The target is the protein translocase subunit SecA.

Target sequence: MKNFQKKTTAFQTRLEKGVSLDELIPEAFALVREASLRVIGERHYDVQLQGGLALHHGNIAEMATGEGKTLSSTCPVYLNALTGKGVHIITPNDYLAKRDSKWMGAIFEFLGLSVGLIQHGIYDEERRAAYEADITYGTNNEFGFDYLRDNMKFP

Starting binder sequence: DPPLTKKQEKLLDKIVKELKKIRKKLKKAKSKKERDKVYKELRKVYDYLVKNFRKPGAGDPNKITIAPKENKGKPPLPLGPSVLRYIFKKLHAD

Folding the sequences together gives this model.
């Protein structure tokens, strides 16, 4: 745990010094693969790493439902969260948002990143705290609700 | 995205009227219980809005999307820019 979190800090320091996210891809994906093996007993297959790379570059990566799509996302999610500016993860429904935030959240927390979840029924301070996490899970419907709520109050 | 039709504007005007009522109720709510009740009302109006104005492809059930918070990008929203601009312009006009 401490060694993995030190590597996360080292990546963040390199980004602050001008290294690009793309330059970190091999080392960051390898770290997530090892963390996943240790935390949940699942080591990414090469095809899952390739799927993660496609997601990072903005390409459509349609996969079968279940473990493949969820696990593939952990690498680009971790990479993008290293900026310290936060990442939204949009899932198809609230069930998957909750499941994946808990399941993959164990990996991200092992790596030293915080995880939040936006759900129906969580409001005010709890919802704000979820948005302040390094990684925030939810659906586009929930994110859209919050966008409307926040912007209807003030210009 | 395409410009709004007059039919769409009429429906959005009705929705804006309801949103203005909800905004007033939120300002008056003094407890978590009162706010939660108003959030339920807002949810009903929001669901109706999304049902009638969801942009194509929003919320694809076979897709996971990664959206960095900082890139001026809001997460993918179910409503298009024309709808949102119309609503907020009307809500913020007096």
């Amino acid at each position: 745990m401490k060694n993995f979190q030190k590597k996360t800090t080292a990546f963040q320091t390199r980004l602050e010094k001008g290294v690009s996210l793309d330059e970190l891809i091999p080392e960051a994906f390898a770290l997530v693969r090892e963390a996943s093996l240790r935390v949940i007993g699942e080591r990414h297959y090469d095809v899952q790493l390739q799927g993660g790379l496609a997601l990072h570059h903005g390409n459509i990566a349609e996969m079968a439902t279940g473990e493949g799509k969820t696990l593939s996302s952990t690498c680009p999610v971790y990479l993008n969260a290293l900026t310290g500016k936060g990442v939204h993860i949009i899932t198809p429904n609230d069930y998957l948002a909750k499941r994946d935030s808990k399941w993959m959240g164990a990996i991200f927390e092992f790596l030293g990143l915080s995880v939040g979840l936006i759900q129906h029924g969580i409001y005010d301070e709890e919802r704000r705290a979820a948005y302040e996490a390094d990684i925030t899970y939810g659906t586009n419907n929930e994110f859209g609700f919050d966008y409307l709520r926040d912007n209807m109050k003030f210009p | 995205d395409p410009p709004l039709t007059k039919k769409q504007e009429k429906l959005l005007d009705k929705i804006v009227k309801e949103l203005k009522k909800i905004r007033k109720k939120l300002k008056k709510a003094k407890s978590k219980k009162e706010r939660d009740k108003v959030y339920k009302e807002l949810r009903k109006v929001y669901d109706y809005l999304v049902k009638n104005f969801r942009k194509p492809g929003a919320g694809d059930p076979n897709k996971i999307t990664i959206a960095p918070k900082e890139n001026k990008g809001k997460p993918p929203l179910p409503l298009g820019p024309s709808v949102l601009r119309y609503i907020f312009k009307k809500l913020h006009a007096d």

All structures and binding outcomes here are computed predictions, and none comes from an experiment.

The first design makes the edit N71L, and predicted binding is essentially unchanged. Position 71 lies in a binder loop, where neither asparagine nor leucine keeps a steady contact with the target, so the added hydrophobic surface seems to have nothing to bury itself against. The starting sequence remains the running best.

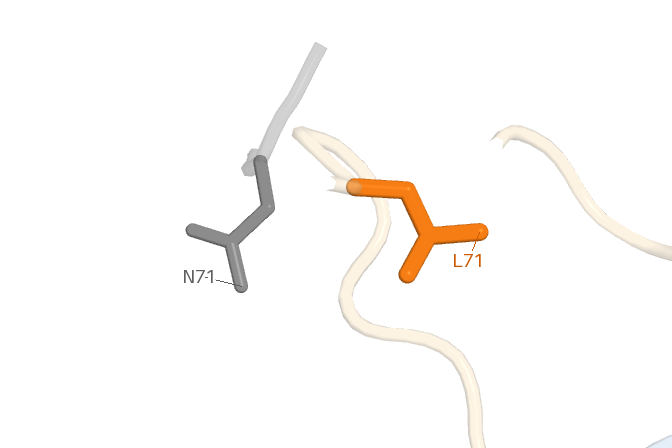
N71L, with the old side chain in gray and the new one in orange; target residues, blue in these close-ups, are too distant to be drawn here. Throughout, dashed lines are the polar contacts of just the one model drawn; the description keeps to bonds found in a majority of the models.

With L19R and P68A together, predicted binding is reduced. Leu19, in the binder's first helix, rests against the target's Leu148 and Met152. Arginine keeps that packing and adds hydrogen bonds to the neighboring target backbone, but these may not repay the cost of putting a charge on a hydrophobic patch. Position 68, in the binder's strand, only grazes the target as either residue, though losing proline could loosen the chain. Neither edit is kept.

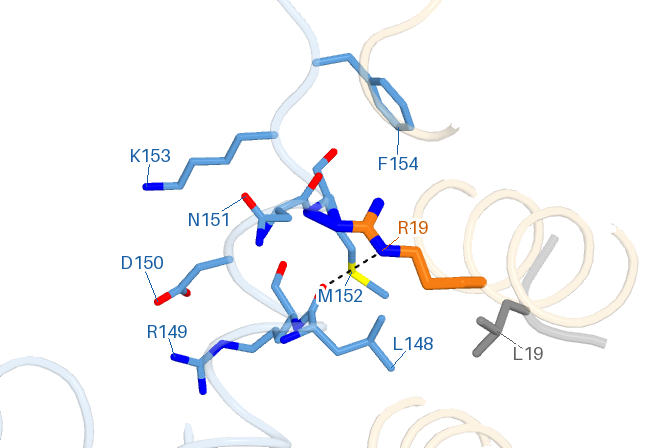
L19R beside the target's Leu148, Arg149, Asn151 and Met152.

Next come L42A and L91A, which leave predicted binding about where it was. In the binder's second helix, Leu42 covers the target's Phe145, Arg149 and Met152, whereas alanine reaches only Phe145. Ala91, in the third helix, still meets Met152. The binder's first helix picks up packing against the target's Phe154, which may offset the loss. The running best stays.

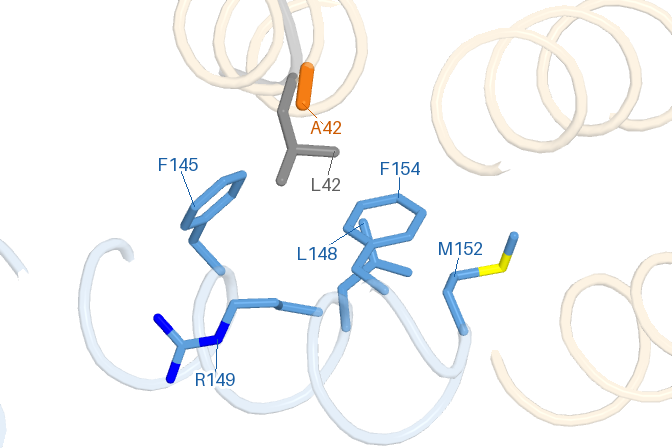
L42A with the target's Phe145, Leu148, Arg149 and Met152.

Predicted binding is also unchanged by L26D and Y39I, and they are set aside. Binder position 26 only brushes the target's Lys153, and aspartate forms no salt bridge there. The binder's Tyr39 lies against the target's Tyr123 and Arg149 and hydrogen-bonds to Asp124. Isoleucine gives up that bond and packs on Tyr123 and Phe145, suggesting that a nonpolar contact can serve here.

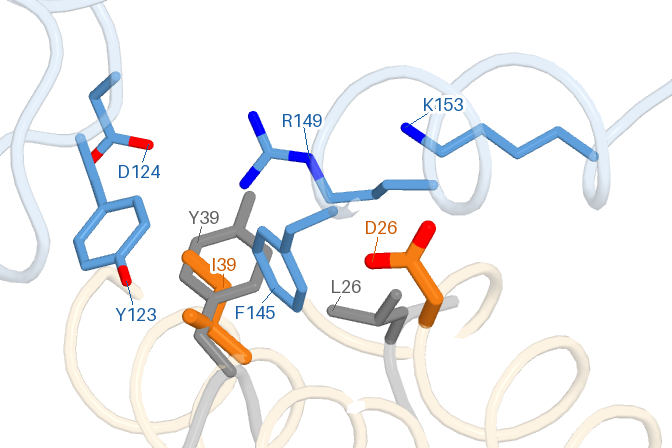
Y39I and L26D near the target's Tyr123, Asp124, Phe145, Arg149 and Lys153.

The design carrying R43K and L91F sends computed binding down. The binder's Arg43 forms a salt bridge with the target's Glu142 and lies against His120 and Phe145; lysine keeps the bridge and Phe145 but loses His120. Phe91 extends from the target's Met152 to Phe154, while the binder's first helix loses some of its hold on Leu148 and Met152. The lost guanidinium group or the added bulk could be responsible, and both edits are dropped.

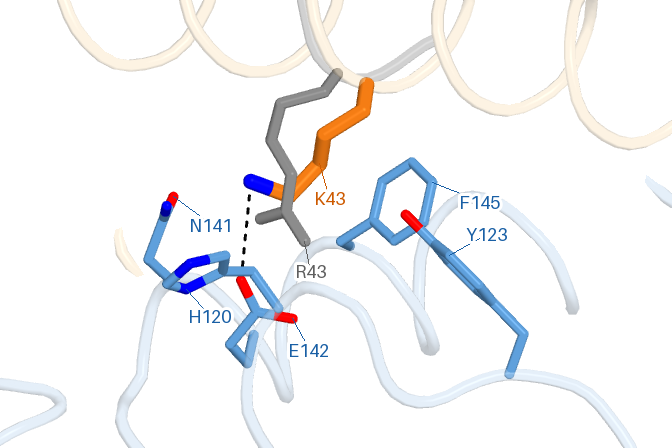
R43K facing the target's His120, Glu142 and Phe145.

R23I with L49Y likewise reduces predicted binding. The binder's Arg23 packs against the target's Met152 and hydrogen-bonds to its backbone, at the end of a helix where carbonyls tend to need partners. Isoleucine can supply only the packing. Tyr49 makes firmer contact with the target's Leu148 than leucine did, but the binder's His92 lets go of the target's Phe154. The lost hydrogen bonds are a plausible cause, and the running best stands.

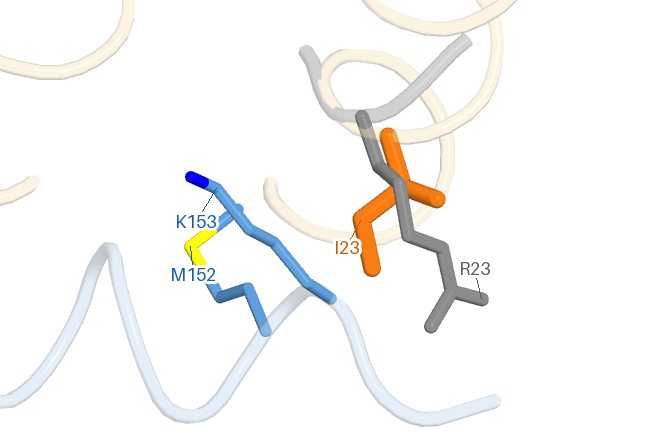
R23I next to the target's Met152 and Lys153.

When L19N is combined with L84M, predicted binding falls sharply. In the running best, Leu19 covers the target's Leu148 and Met152, and Leu84, in the third helix, sits on the target's Tyr147. The edited binder cannot be placed with confidence, so there are no new contacts to read. Polar asparagine is the more drastic change, and both losing designs at position 19 would fit a need for a hydrophobic residue, but neither tests it alone. The pair is discarded.

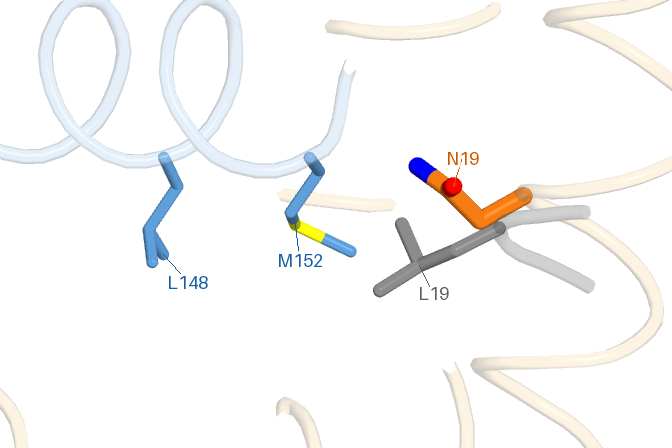
L19N and the target's Leu148 and Met152.

K69N and F88V yield no real change in predicted binding and are not adopted. In the loop after the binder's strand, Asn69 keeps the backbone pairing with the target's Gly86, and trades lysine's hydrogen bonds to Tyr131, Ala133 and Thr136 for one to His88. The binder's Phe88 spans the target's Tyr147, Leu148 and Asn151, while valine reaches only Asn151. Either both edits are tolerated or their effects cancel.

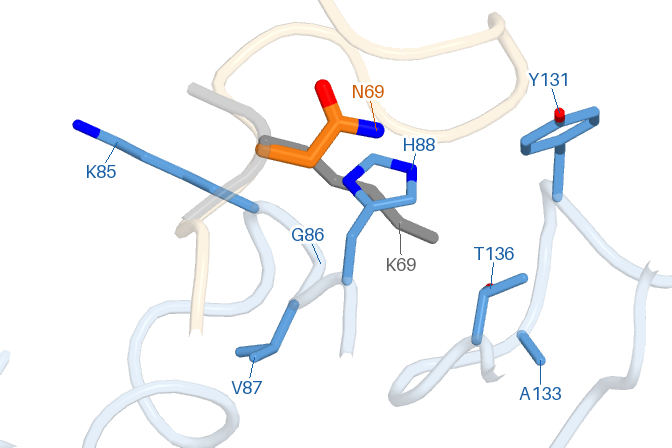
K69N among the target's Gly86, His88, Tyr131, Ala133 and Thr136.

On its own, P75M improves predicted binding. Pro75, in the binder's long loop, sits against the target's His88, Ile90 and Phe143. Methionine retains His88 and Phe143, and the gains appear next door: the binder's Pro76 backbone now hydrogen-bonds to the target's Asn140, and its Leu77 reaches Phe143. Removing the proline ring probably lets the loop settle more closely. This design becomes the running best.

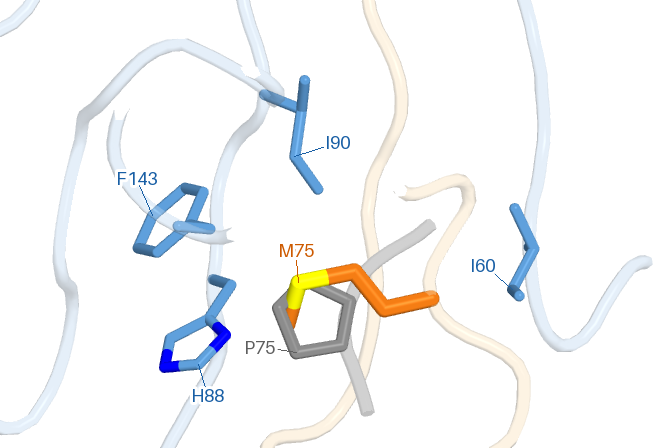
P75M with the target's Ile60, His88, Ile90 and Phe143.

Changing that residue again, with M75V, leaves predicted binding level with the running best. Valine holds on to the target's Phe143 and touches Ile90 in place of His88. That such differently shaped hydrophobic residues do equally well supports the idea that the gain came from removing proline. Met75 stays.

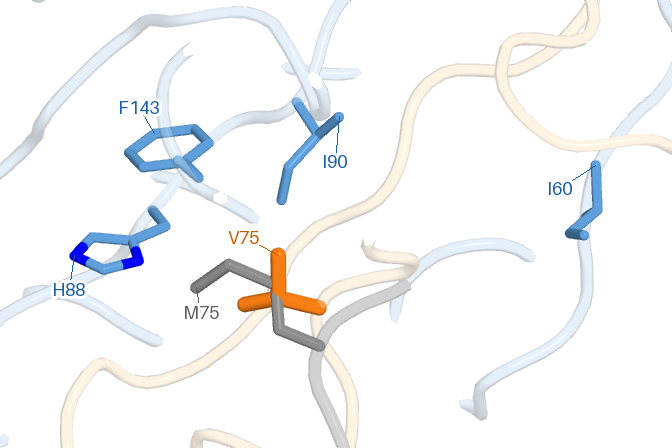
M75V against the target's His88, Ile90 and Phe143.

Computed binding goes up with A67V and R85K. Binder position 67 pairs through its backbone with the target's His88 both before and after, and position 85, in the third helix, has no lasting target contact as either residue. The contacts therefore explain little. Valine's preference for strands may steady the pairing, though the edits are not tested separately. Both join the running best.

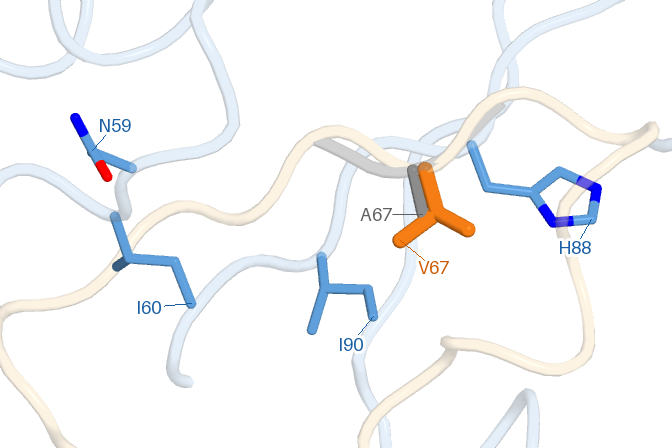
A67V beside the target's Asn59, Ile60, His88 and Ile90.

Adding L26N and V50W greatly reduces predicted binding. Both binder residues gain contact, Asn26 with the target's Phe154 and Trp50 with Asn141, which valine only skimmed. Meanwhile the binder's Arg23 loses its hydrogen bond to the target's Met152, and its Leu77 leaves Phe143. Since aspartate was tolerated at position 26, the bulky tryptophan in the second helix is the likelier culprit, perhaps by shifting the helices. Neither edit is retained.

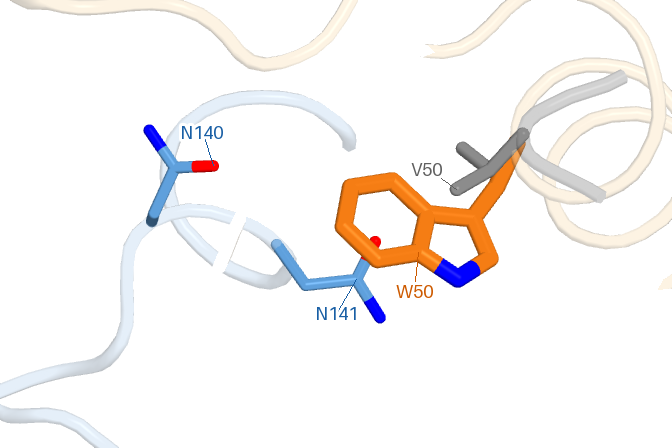
V50W near the target's Asn140 and Asn141.

The pair D60E and H92N makes no appreciable difference to predicted binding. In the loop before the binder's strand, the longer Glu60 rests on the target's Pro92, which aspartate hardly reached. Near the binder's C-terminus, Asn92 gives up histidine's hydrogen bond to the target's Asn151 backbone and its packing on Lys153. These look like peripheral contacts, and the running best is left as it is.

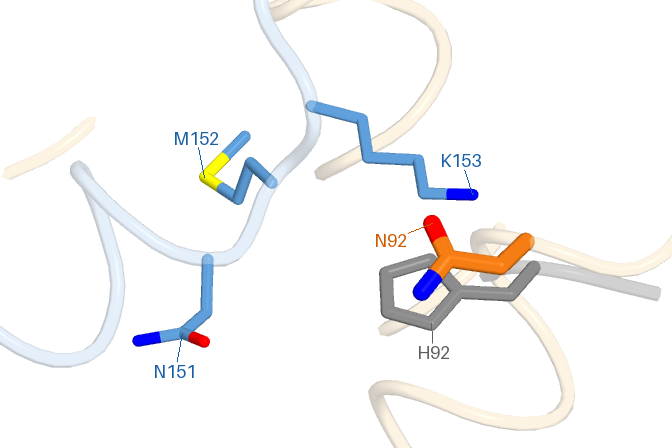
H92N by the target's Asn151, Met152 and Lys153.

The single edit Y46M brings computed binding down. Tyr46, in the binder's second helix, lies along the target's Asn141, Gly144, Phe145 and Leu148 and hydrogen-bonds to the backbone there. Methionine keeps only the packing on Gly144 and Phe145, and the binder's long loop loses its contacts with the target's Asn140 and Phe143. The site appears to suit a flat ring with a polar tip, able to lie close over a glycine. Tyr46 is kept.

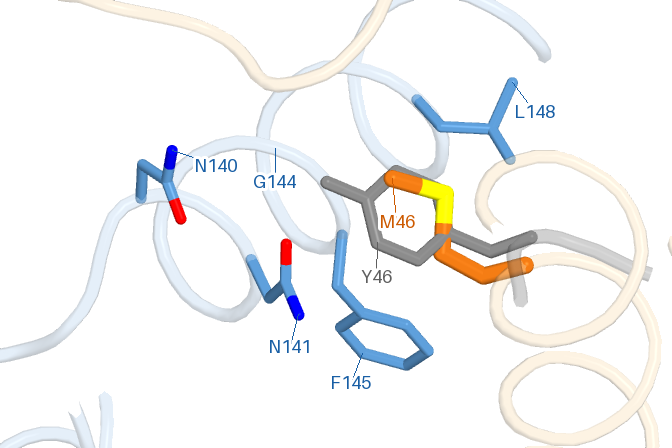
Y46M against the target's Asn141, Gly144, Phe145 and Leu148.

A large drop in predicted binding follows R43Q and I66R, which are rejected. Gln43 still lies against the target's His120 and Phe145 but cannot form the salt bridge to Glu142. Ile66, on the binder's strand, fills a hydrophobic pocket made by the target's Leu55, Pro76, Val77 and Ile89. Arginine abandons most of it, hydrogen-bonding instead to Asn80 and the Gly58 backbone. The emptied pocket and the missing salt bridge may both contribute.

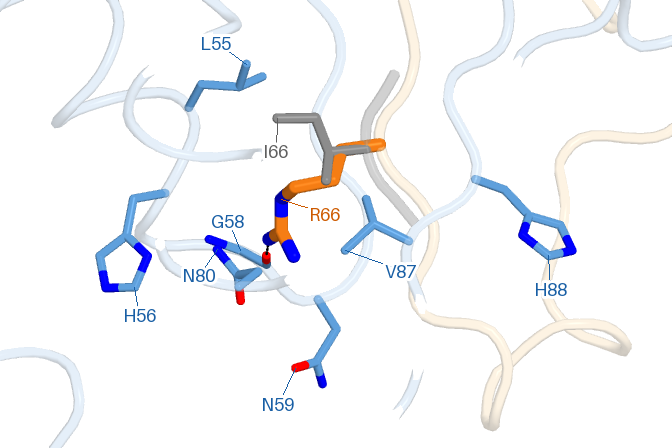
I66R among the target's Leu55, Gly58, Asn80 and Val87.

With I66Y alone, predicted binding is reduced. Tyrosine touches the same pocket residues as isoleucine, adds the target's Val87 and hydrogen-bonds to Asn80, so lost pocket contacts cannot be the explanation. More likely the site prefers a compact, wholly nonpolar side chain, which would also fit the arginine result. Ile66 remains in the running best.

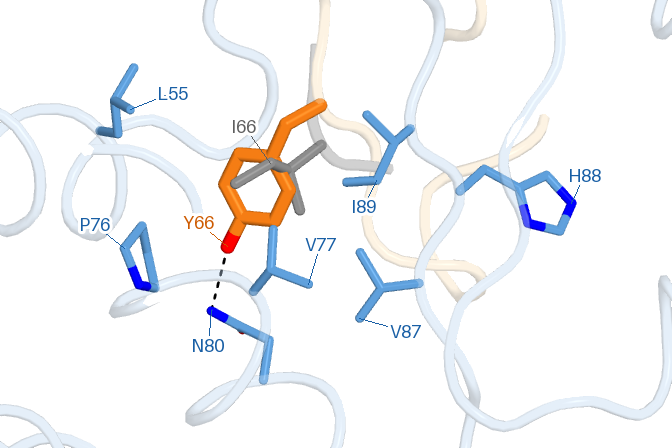
I66Y with the target's Leu55, Pro76, Val77, Asn80 and Ile89.

H92R leaves predicted binding much the same and is not carried forward. Arginine loses histidine's contacts with the target's Asn151 and Lys153 and makes only glancing contact with Phe154 and Pro155. As with asparagine, this suggests that little depends on the binder's side chain here.

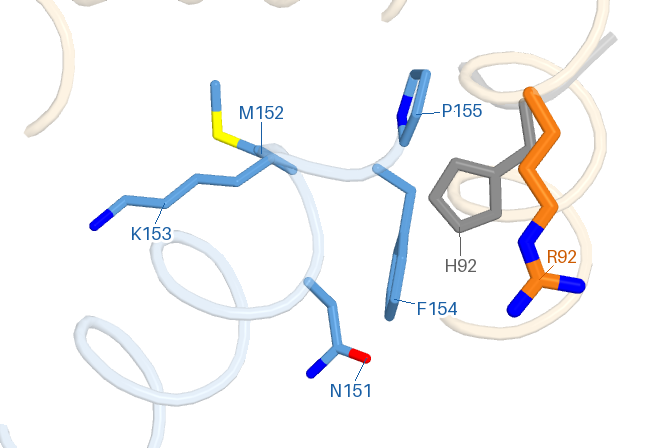
H92R near the target's Asn151, Lys153, Phe154 and Pro155.

K69N returns, now with K72I, and predicted binding is improved. Asn69 preserves the backbone pairing with the target's Gly86 and adds hydrogen bonds to His88 and the Lys85 backbone. The binder's Lys72 had no stable partner, whereas isoleucine packs against the target's His88. The two may jointly secure the loop at the end of the strand. K69N gave no gain alongside F88V, but that does not isolate either edit here. Both enter the running best.

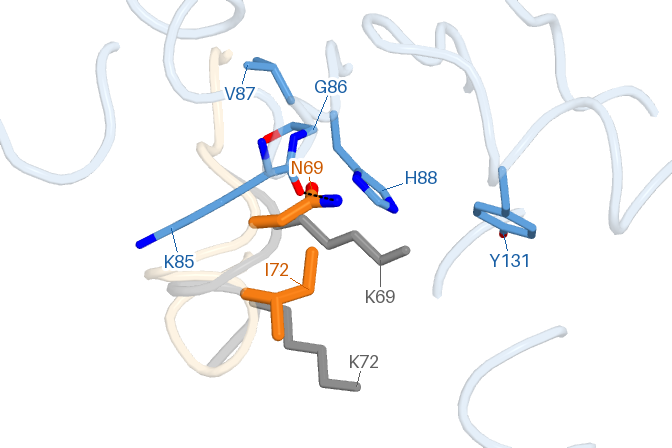
K69N and K72I beside the target's Lys85, Gly86 and His88.

That design is the best overall. It carries A67V, K69N, K72I, P75M and R85K, its modelled interface is confident, and its predicted binding is greatly improved over the start.

Final binder sequence: DPPLTKKQEKLLDKIVKELKKIRKKLKKAKSKKERDKVYKELRKVYDYLVKNFRKPGAGDPNKITIVPNENIGKMPLPLGPSVLKYIFKKLHAD

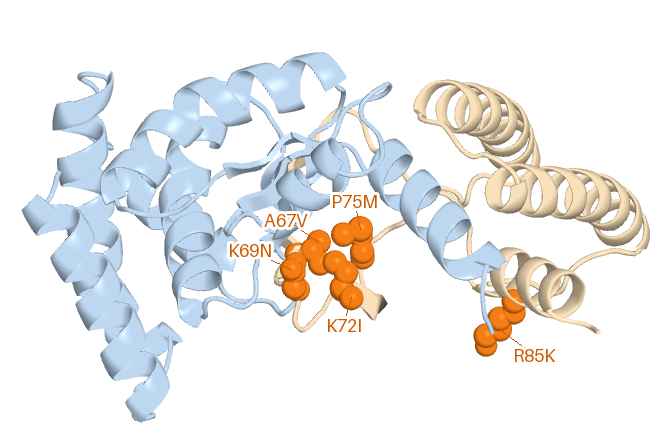
The final complex, with the target in pale blue, the binder in pale orange and the side chains that differ from the start as orange spheres.

The predictions favor a binder that holds SecA in two regions. In one, binder residues 62 to 69 pair by their backbone with the target's Ala61 to Thr65 on one side and Gly86 to Ile90 on the other. Here they favor compact, hydrophobic isoleucine at 66 over arginine or tyrosine, and a hydrophobic residue other than proline at 75, facing the target's Phe143. Valine at 67, asparagine at 69 and isoleucine at 72 belong to favored designs, although each arrived with a partner edit.

In the other region, the binder's helices cover the target from Asn141 to Met152. The clearest preference is for tyrosine at 46, with its ring and hydroxyl. Paired edits also point, less certainly, to leucine at 19 against the target's Leu148 and Met152, arginine at 23 bonding to the Met152 backbone, and arginine at 43 opposite Glu142. Binder positions 39, 42, 71, 88 and 92 appear more forgiving. The changes to avoid are polar or charged residues at 19 and 66 and, probably, great bulk at 50, since extra contacts do not by themselves raise predicted binding.